An arginine stands out on one helix of the target, a DUF4177 domain-containing protein from Brevibacillus: the starting nanobody engages both its charged tip and its backbone. Every structure and binding outcome here comes from computation, and nothing was measured.

Target sequence: MEKAIVFYKTRGKDQDEINQRQQTINEFISKKGWQLSKVVHDLEEFNGELLSGDYQYSVLYNTTDIRDFMERTHVYIINIRQGMKIYSAFLNMDITPAHLRKKFGVKLSTNNEDQRKN

Starting nanobody: QVQLVESGGGLVQAGGSLRLSCAASGFISSDGAMRWYRQAPGKEREWVAAILLDSGSTYYADSVKGRFTISRDNAKNTVYLQMNSLKPEDTAVYYCNVLDWGTGTPNKNYWGQGTQVTVSA

Predicted starting complex, target first:
Amino acid sequence: MEKAIVFYKTRGKDQDEINQRQQTINEFISKKGWQLSKVVHDLEEFNGELLSGDYQYSVLYNTTDIRDFMERTHVYIINIRQGMKIYSAFLNMDITPAHLRKKFGVKLSTNNEDQRKN
Amino acid sequence: QVQLVESGGGLVQAGGSLRLSCAASGFISSDGAMRWYRQAPGKEREWVAAILLDSGSTYYADSVKGRFTISRDNAKNTVYLQMNSLKPEDTAVYYCNVLDWGTGTPNKNYWGQGTQVTVSA
Repeated sequence: MEKAIVFYKTRGKDQDEINQRQQTINEFISKKGWQLSKVVHDLEEFNGELLSGDYQYSVLYNTTDIRDFMERTHVYIINIRQGMKIYSAFLNMDITPAHLRKKFGVKLSTNNEDQRKN
Repeated sequence: QVQLVESGGGLVQAGGSLRLSCAASGFISSDGAMRWYRQAPGKEREWVAAILLDSGSTYYADSVKGRFTISRDNAKNTVYLQMNSLKPEDTAVYYCNVLDWGTGTPNKNYWGQGTQVTVSA
């Protein structure tokens, strides 16, 4: 079962907002058939978990959970380098920037026997 | 081609400290990460800590945060794991890993041989 890690900020949000975000994310992940492996609310913790190699997908509530352009770009690059995809549950779509995937993307080589059309 | 040699493992009493070293030979681009993993008998290998080679940014698994510190010697291709306040649950073989995101190649993933850490009650 493929594992997803979740990130959204809770600072400055009331409990109804937090509950709505979590419900939206739970519904999105359930529809995909992924395992919700971890929910993280701190950006530095999230970046560390991305480097673990334990997950196939990142799920944000929305891109606005990381408002700073440089911080958001850093998250995208780590995900891409780890061979992961990033989704927005609110937008219900893969939000991995194509130009960053092209520049930083992992050429998949599961072993030396696999062909190089990755 | 990168070769990794871990050292510094051993037997230590709970509450004690150990410092692991991982010496890398060969070329590692600044576009990558050095990571520590561990594997206890009968368990899956788990991530412990990482350091990014270009920025020096460090990251830790929840189970070791505040107790373990990953660091790098800029003059040498050597990464350290300072392990403080050790618990019997930290008993495992510790592996050094290099993830090289180098330009124009598949991501290179290099592993060391491992070093045993045993923490007695």

Numbering runs sequentially along each chain, with no antibody numbering scheme. That arginine is the target's R81. The binder also gathers A50, L52, Y59 and W101 around the target's L51, while binder R35 and Y37 hydrogen-bond to the target's backbone at L51 and S52, respectively. Edits always name binder residues, and each variant is compared with the current lead, initially the starting nanobody.

## Variant 1: CDR2 and CDR3

Binder L52 rests on target L51, Y59 covers target N47, G48 and L51, P106 meets target S109, and N107 hydrogen-bonds to the target's R81 backbone. Are L52->I, Y59->L, P106->E and N107->R together an upgrade?

Prediction: No, a downgrade. The complex cannot be modelled with confidence. Several contacts are disturbed at once, so no single edit takes the blame.

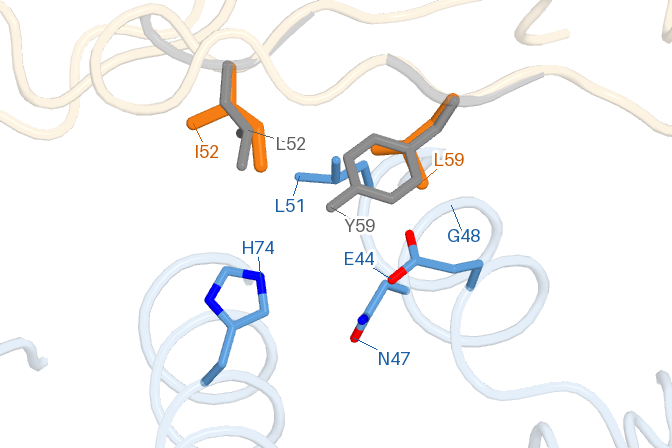
Y59->L and L52->I, laid onto the earlier pose near target E44, N47, G48, L51 and H74, with old side chains gray, new ones orange and target residues blue. Only one of the repeated predictions is pictured each time, with dashes for its possible hydrogen bonds; the text follows the consensus of the predictions, so the two can differ.

## Variant 2: position 102

Binder G102, in CDR3, has no lasting contact with the target. How does G102->K look for binding?

Prediction: Poor; binding deteriorates, and no reliable pose emerges. Contacts do not explain this, though replacing a flexible glycine may disturb this version of the loop.

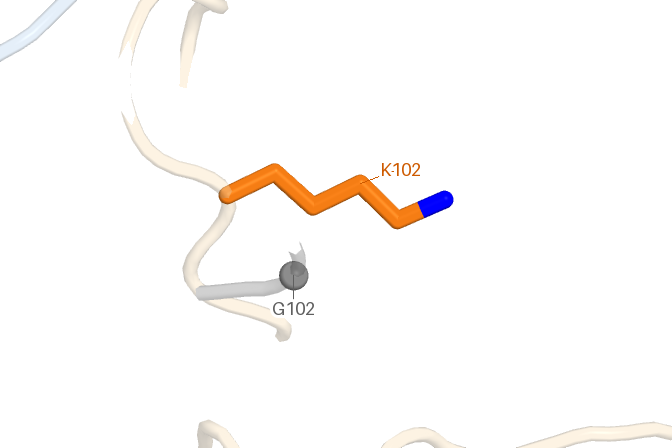
G102->K, with no target residue close enough to draw.

## Variant 3: position 31

Binder D31, in CDR1, forms a salt bridge with target R81. Does D31->Y make the binder less effective?

Prediction: Yes, less effective, with its placement now uncertain. A bulky ring is probably a poorer partner for the arginine's tip than a compact polar group.

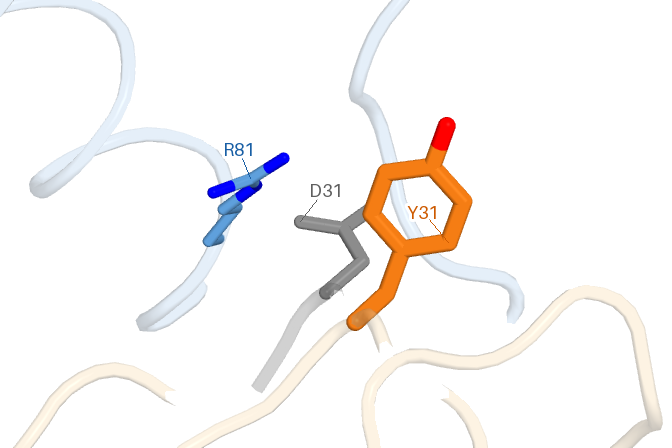
D31->Y beside target R81.

## Variant 4: position 52

Binder L52, in CDR2, lies against target L51. Does L52->F give a better, worse or equivalent binder?

Prediction: A worse binder, lacking a convincing pose. Phenylalanine is still hydrophobic, so its larger, rigid ring is the likely difficulty.

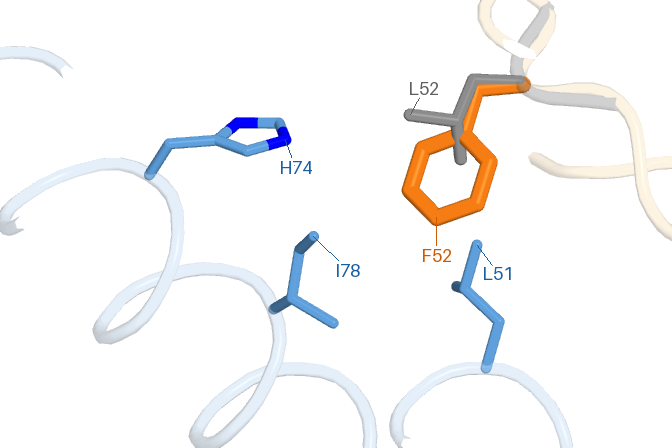
L52->F, laid onto the earlier pose near target L51, H74 and I78.

## Variant 5: position 59

Binder Y59, in CDR2, spans target N47, G48 and L51. Does Y59->S deserve priority when choosing binders to make?

Prediction: No; binding falls and the model settles on no clear pose. Serine keeps a hydroxyl but loses the ring, which probably matters for covering the helix where the target's glycine leaves room.

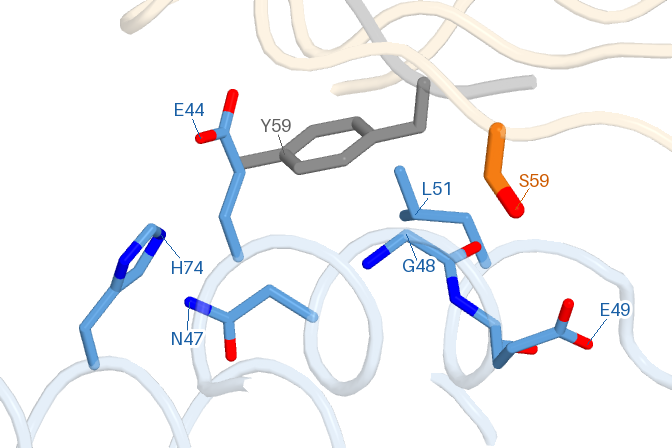
Y59->S near target E44, N47, G48, E49, L51 and H74.

## Variant 6: position 57

Binder S57, in CDR2, makes no consistent target contact. Is S57->R deleterious to binding?

Prediction: No, it is advantageous, and this variant becomes the current lead. The arginine forms a salt bridge with target E71 and lies against H74. Its length and positive charge probably let it reach an acidic patch that serine cannot.

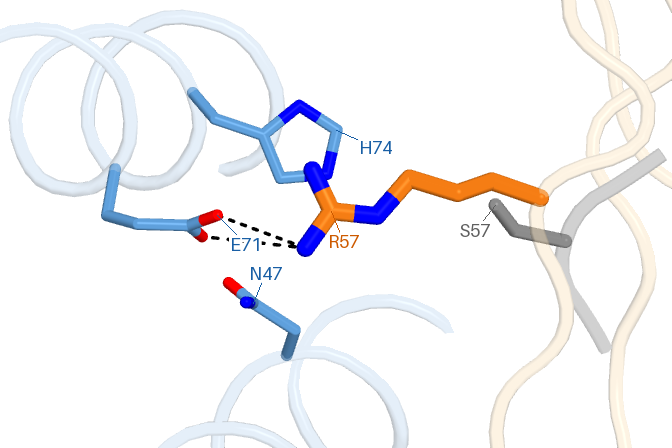
S57->R near target N47, E71 and H74.

## Variant 7: position 99

Binder L99, in CDR3, only grazes target Q82. Is L99->I an upgrade over the current lead?

Prediction: Yes, a large upgrade, and it is carried forward. Isoleucine also just brushes Q82, so contacts do not explain the gain. Branching closer to the backbone may steady the base of CDR3.

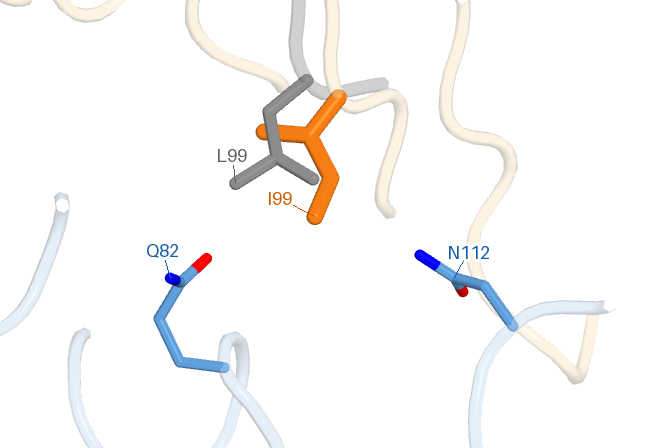
L99->I near target Q82 and N112.

## Variant 8: all three CDRs

Binder D31 pairs with target R81, and R57 now engages target E44, E71 and H74. Binder T105 touches target V106, while N109 has no regular partner. How does the combination D31->N, R57->S, T105->A and N109->Q look?

Prediction: Poor; binding deteriorates. N31 hydrogen-bonds to target R81, but S57, A105 and Q109 hold no lasting contacts. The pose shifts, bringing binder P106 onto target V106. Losing R57 is a plausible cause given variant 6, though it is not isolated here.

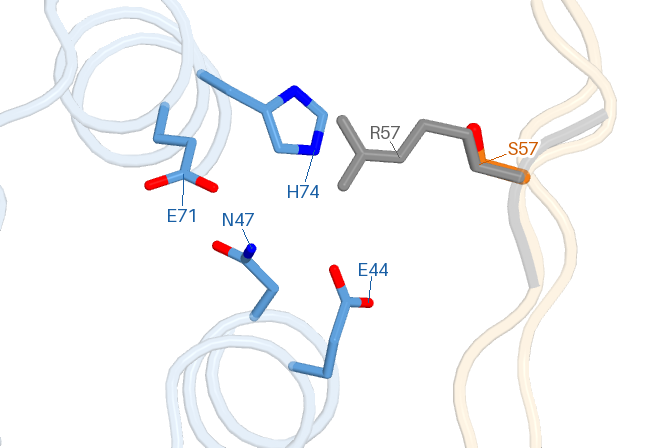
R57->S near target E44, N47, E71 and H74.

## Variant 9: positions 31, 58, 103 and 104

Binder D31 has its salt bridge to target R81, while T58, T103 and G104 make no stable target contacts. Do D31->E, T58->Y, T103->I and G104->N make the binder less effective?

Prediction: No, more effective, and all four enter the current lead. E31 keeps the salt bridge, Y58 skims target E44, N104 skims target K107 and L108, and I103 finds no steady partner. As the pose shifts, binder Y59 gains contact with target E44 and R57 loses its hydrogen bond to target H74. The adjusted fit may help, but no edit can be credited alone.

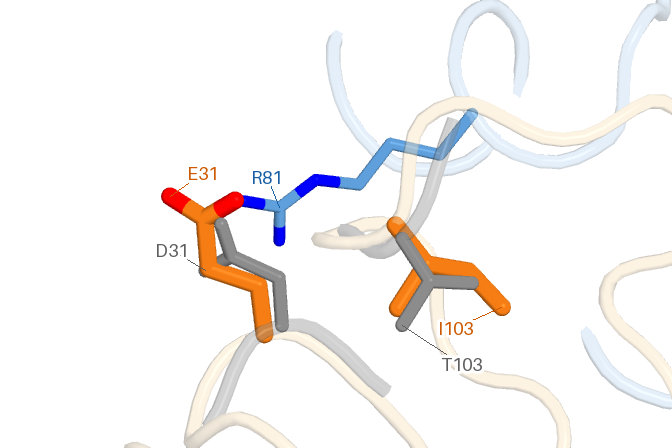
D31->E and T103->I, with target R81.

## Variant 10: positions 31, 32, 52 and 102

Binder E31 pairs with target R81 and L52 rests on target L51, while G32 and G102 lack steady contacts. Do E31->N, G32->A, L52->I and G102->K give a better, worse or equivalent binder?

Prediction: A better binder, which becomes the current lead. N31 hydrogen-bonds to target R81, I52 reaches target I78 as well as L51, K102 grazes target V106, and A32 remains unengaged. In the shifted pose, binder P106 meets target L108, and binder N107 replaces W101 in bonding to the target's R81 backbone.

Broader hydrophobic packing may contribute, but the edits cannot be separated. G102->K lost on its own earlier, so its effect may depend on its surroundings.

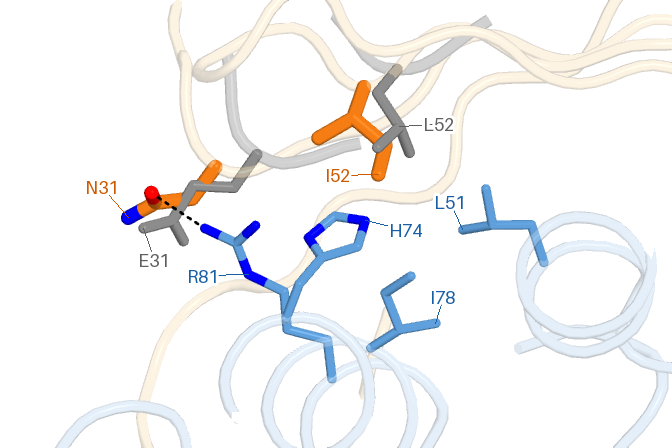
L52->I and E31->N near target L51, H74, I78 and R81.

## Variant 11: CDR1 and CDR3

Binder R35 bonds to the target's L51 backbone, and W101 lies on target L51 and R81 while hydrogen-bonding to Q82. Binder I103 brushes target K103 and G105, and N104 bonds backbone to backbone with that G105. Should R35->S, W101->I, I103->T and N104->Q be prioritized?

Prediction: No; binding falls sharply, leaving no dependable pose. Serine lacks arginine's reach, and isoleucine lacks tryptophan's broad face and hydrogen-bond donor. Either loss could be responsible.

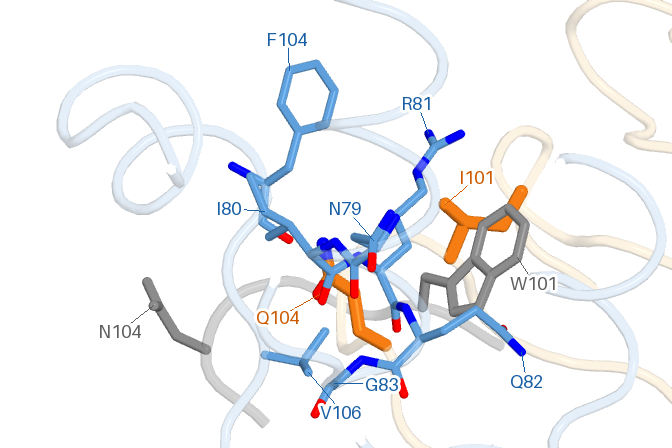
N104->Q and W101->I, laid onto the earlier pose near target N79, I80, R81, Q82, G83, F104 and V106.

## Variant 12: positions 31, 59, 101 and 103

Binder N31 bonds to target R81, and Y59 covers target E44, N47, G48 and L51 while bonding to H74. Binder W101 meets target L51, R81 and Q82, and I103 brushes target K103 and G105. Are N31->M, Y59->R, W101->L and I103->F deleterious?

Prediction: Yes, severely, and the binder cannot be placed reliably. Removing both aromatic rings from the target's L51, along with a polar partner for R81, probably undermines the core of the interface.

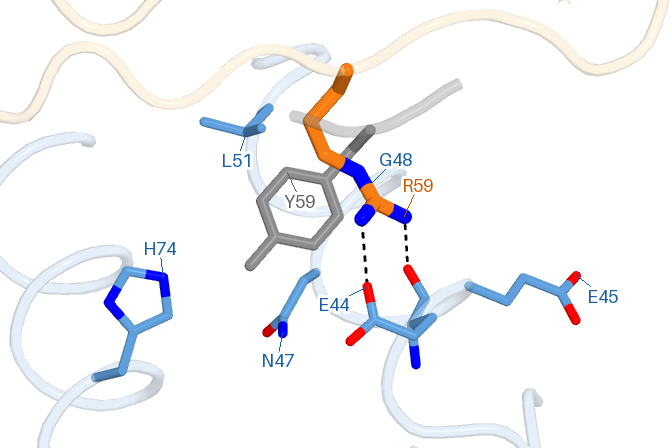
Y59->R near target E44, E45, N47, G48, L51 and H74.

## Variant 13: CDR2 and position 109

Binder I52 touches target L51 and I78, R57 engages target E71 and H74, and Y59 lines the target helix from E44 to L51. Binder N109 bonds to the target's K117 backbone. Are I52->L, R57->L, Y59->G and N109->P an upgrade?

Prediction: No, a steep downgrade, without a credible pose. CDR2 loses both a charge and a ring, and proline may distort CDR3. Their separate costs are unknown.

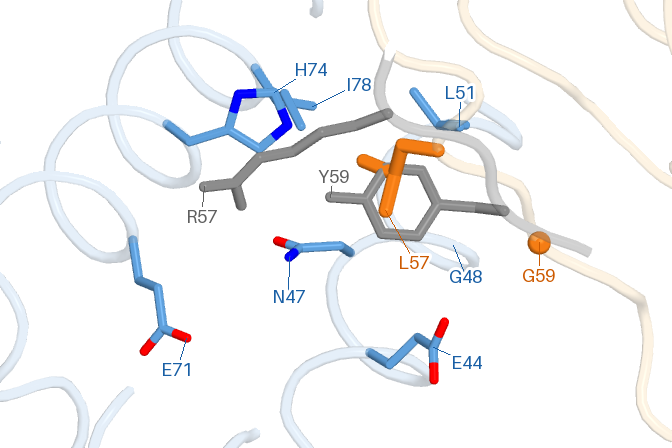
Y59->G and R57->L near target E44, N47, G48, L51, E71, H74 and I78.

## Variant 14: positions 54, 59, 106 and 107

Binder D54, in CDR2, now forms a salt bridge with target R81, whose backbone bonds to binder N107. Binder Y59 covers the target's L51 helix, and P106 rests along target K107, L108 and S109. How do D54->E, Y59->L, P106->T and N107->L look?

Prediction: Very poor; binding deteriorates greatly and the pose is unresolved. Glutamate preserves the charge, but the losses of tyrosine's ring, proline's rigidity and asparagine's amide could each contribute.

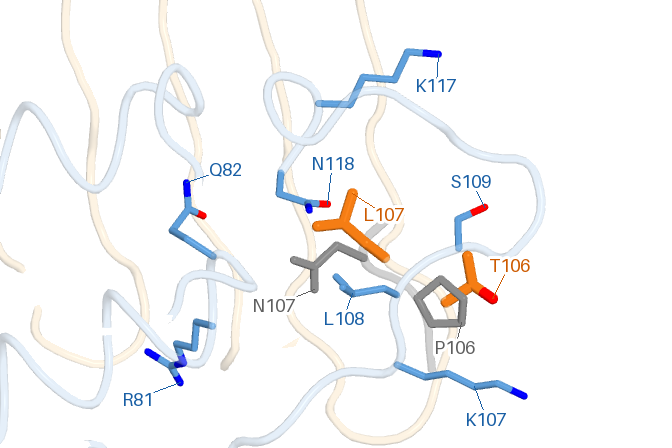
N107->L and P106->T, laid onto the earlier pose near target R81, Q82, K107, L108, S109, K117 and N118.

## Variant 15: positions 52, 59, 99 and 109

Binder I52 and Y59 both meet target L51, among other neighbours. Binder I99 grazes target Q82 and N118, and N109 bonds to the target's K117 backbone. Do I52->L, Y59->N, I99->L and N109->L make the binder less effective?

Prediction: Yes, much less effective, with no trustworthy pose. This variant reverses the favorable edit at 99 and again removes Y59, so earlier single edits suggest both as causes.

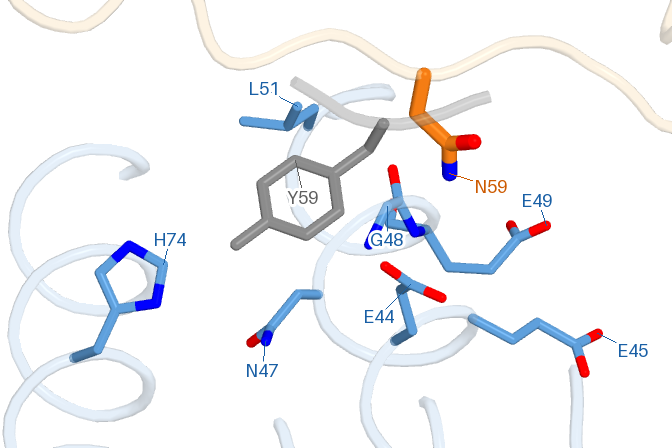
Y59->N near target E44, E45, N47, G48, E49, L51 and H74.

## Variant 16: position 54

Binder D54 pairs with the charged tip of target R81. Does D54->F give a better, worse or equivalent binder?

Prediction: A much worse binder. Phenylalanine finds no lasting contact, and the pose shifts. Binder W101 gains a hydrogen bond to the target's R81 backbone, but this apparently cannot make up for the lost salt bridge.

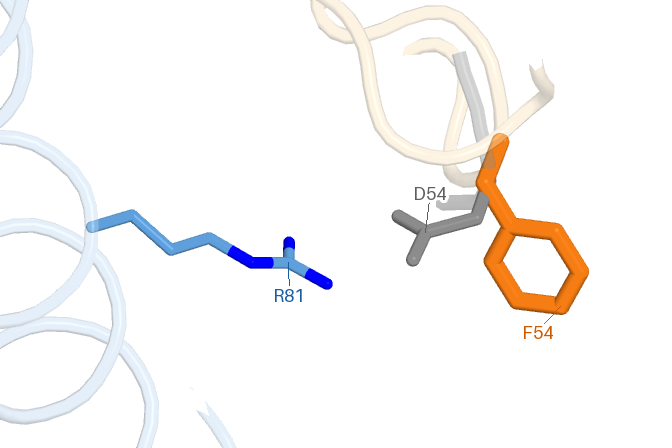
D54->F beside target R81.

## What this target wants

The best design is variant 10, predicted to bind far better than the start and modelled with a confident interface. It carries D31->N, G32->A, L52->I, S57->R, T58->Y, L99->I, G102->K, T103->I and G104->N.

Final nanobody: QVQLVESGGGLVQAGGSLRLSCAASGFISSNAAMRWYRQAPGKEREWVAAIILDSGRYYYADSVKGRFTISRDNAKNTVYLQMNSLKPEDTAVYYCNVIDWKINTPNKNYWGQGTQVTVSA

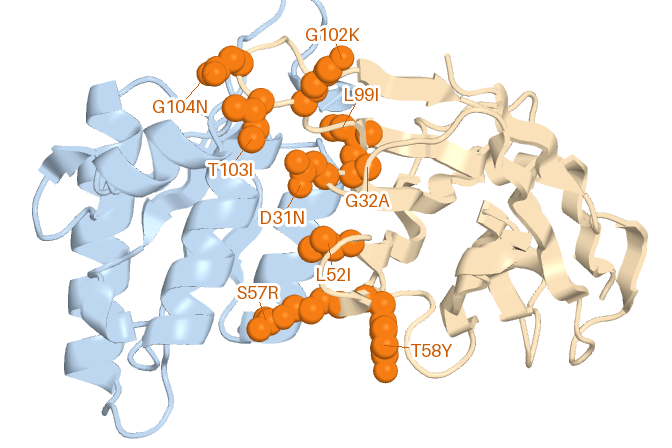
The final complex, with the target pale blue, the binder pale orange and side chains that differ from the start as orange spheres.

Around the target's R81, the predictions favor aspartate at binder position 54 and an acid or amide at 31, with N107 bonding to the arginine's backbone. Around the target's L51, they favor an aliphatic residue at binder position 52 and the rings of Y59 and W101, supported by backbone hydrogen bonds from R35 and Y37. The evidence for R35, W101 and N107 comes only from combined edits, and Y37 is never varied.

The predictions also favor a long, positive side chain at binder position 57, facing target E71 and H74, and isoleucine over leucine at 99 despite its slight contact. They argue against aromatic rings at binder positions 31, 52 and 54, and against giving up Y59, since every variant that replaces it is predicted to bind worse.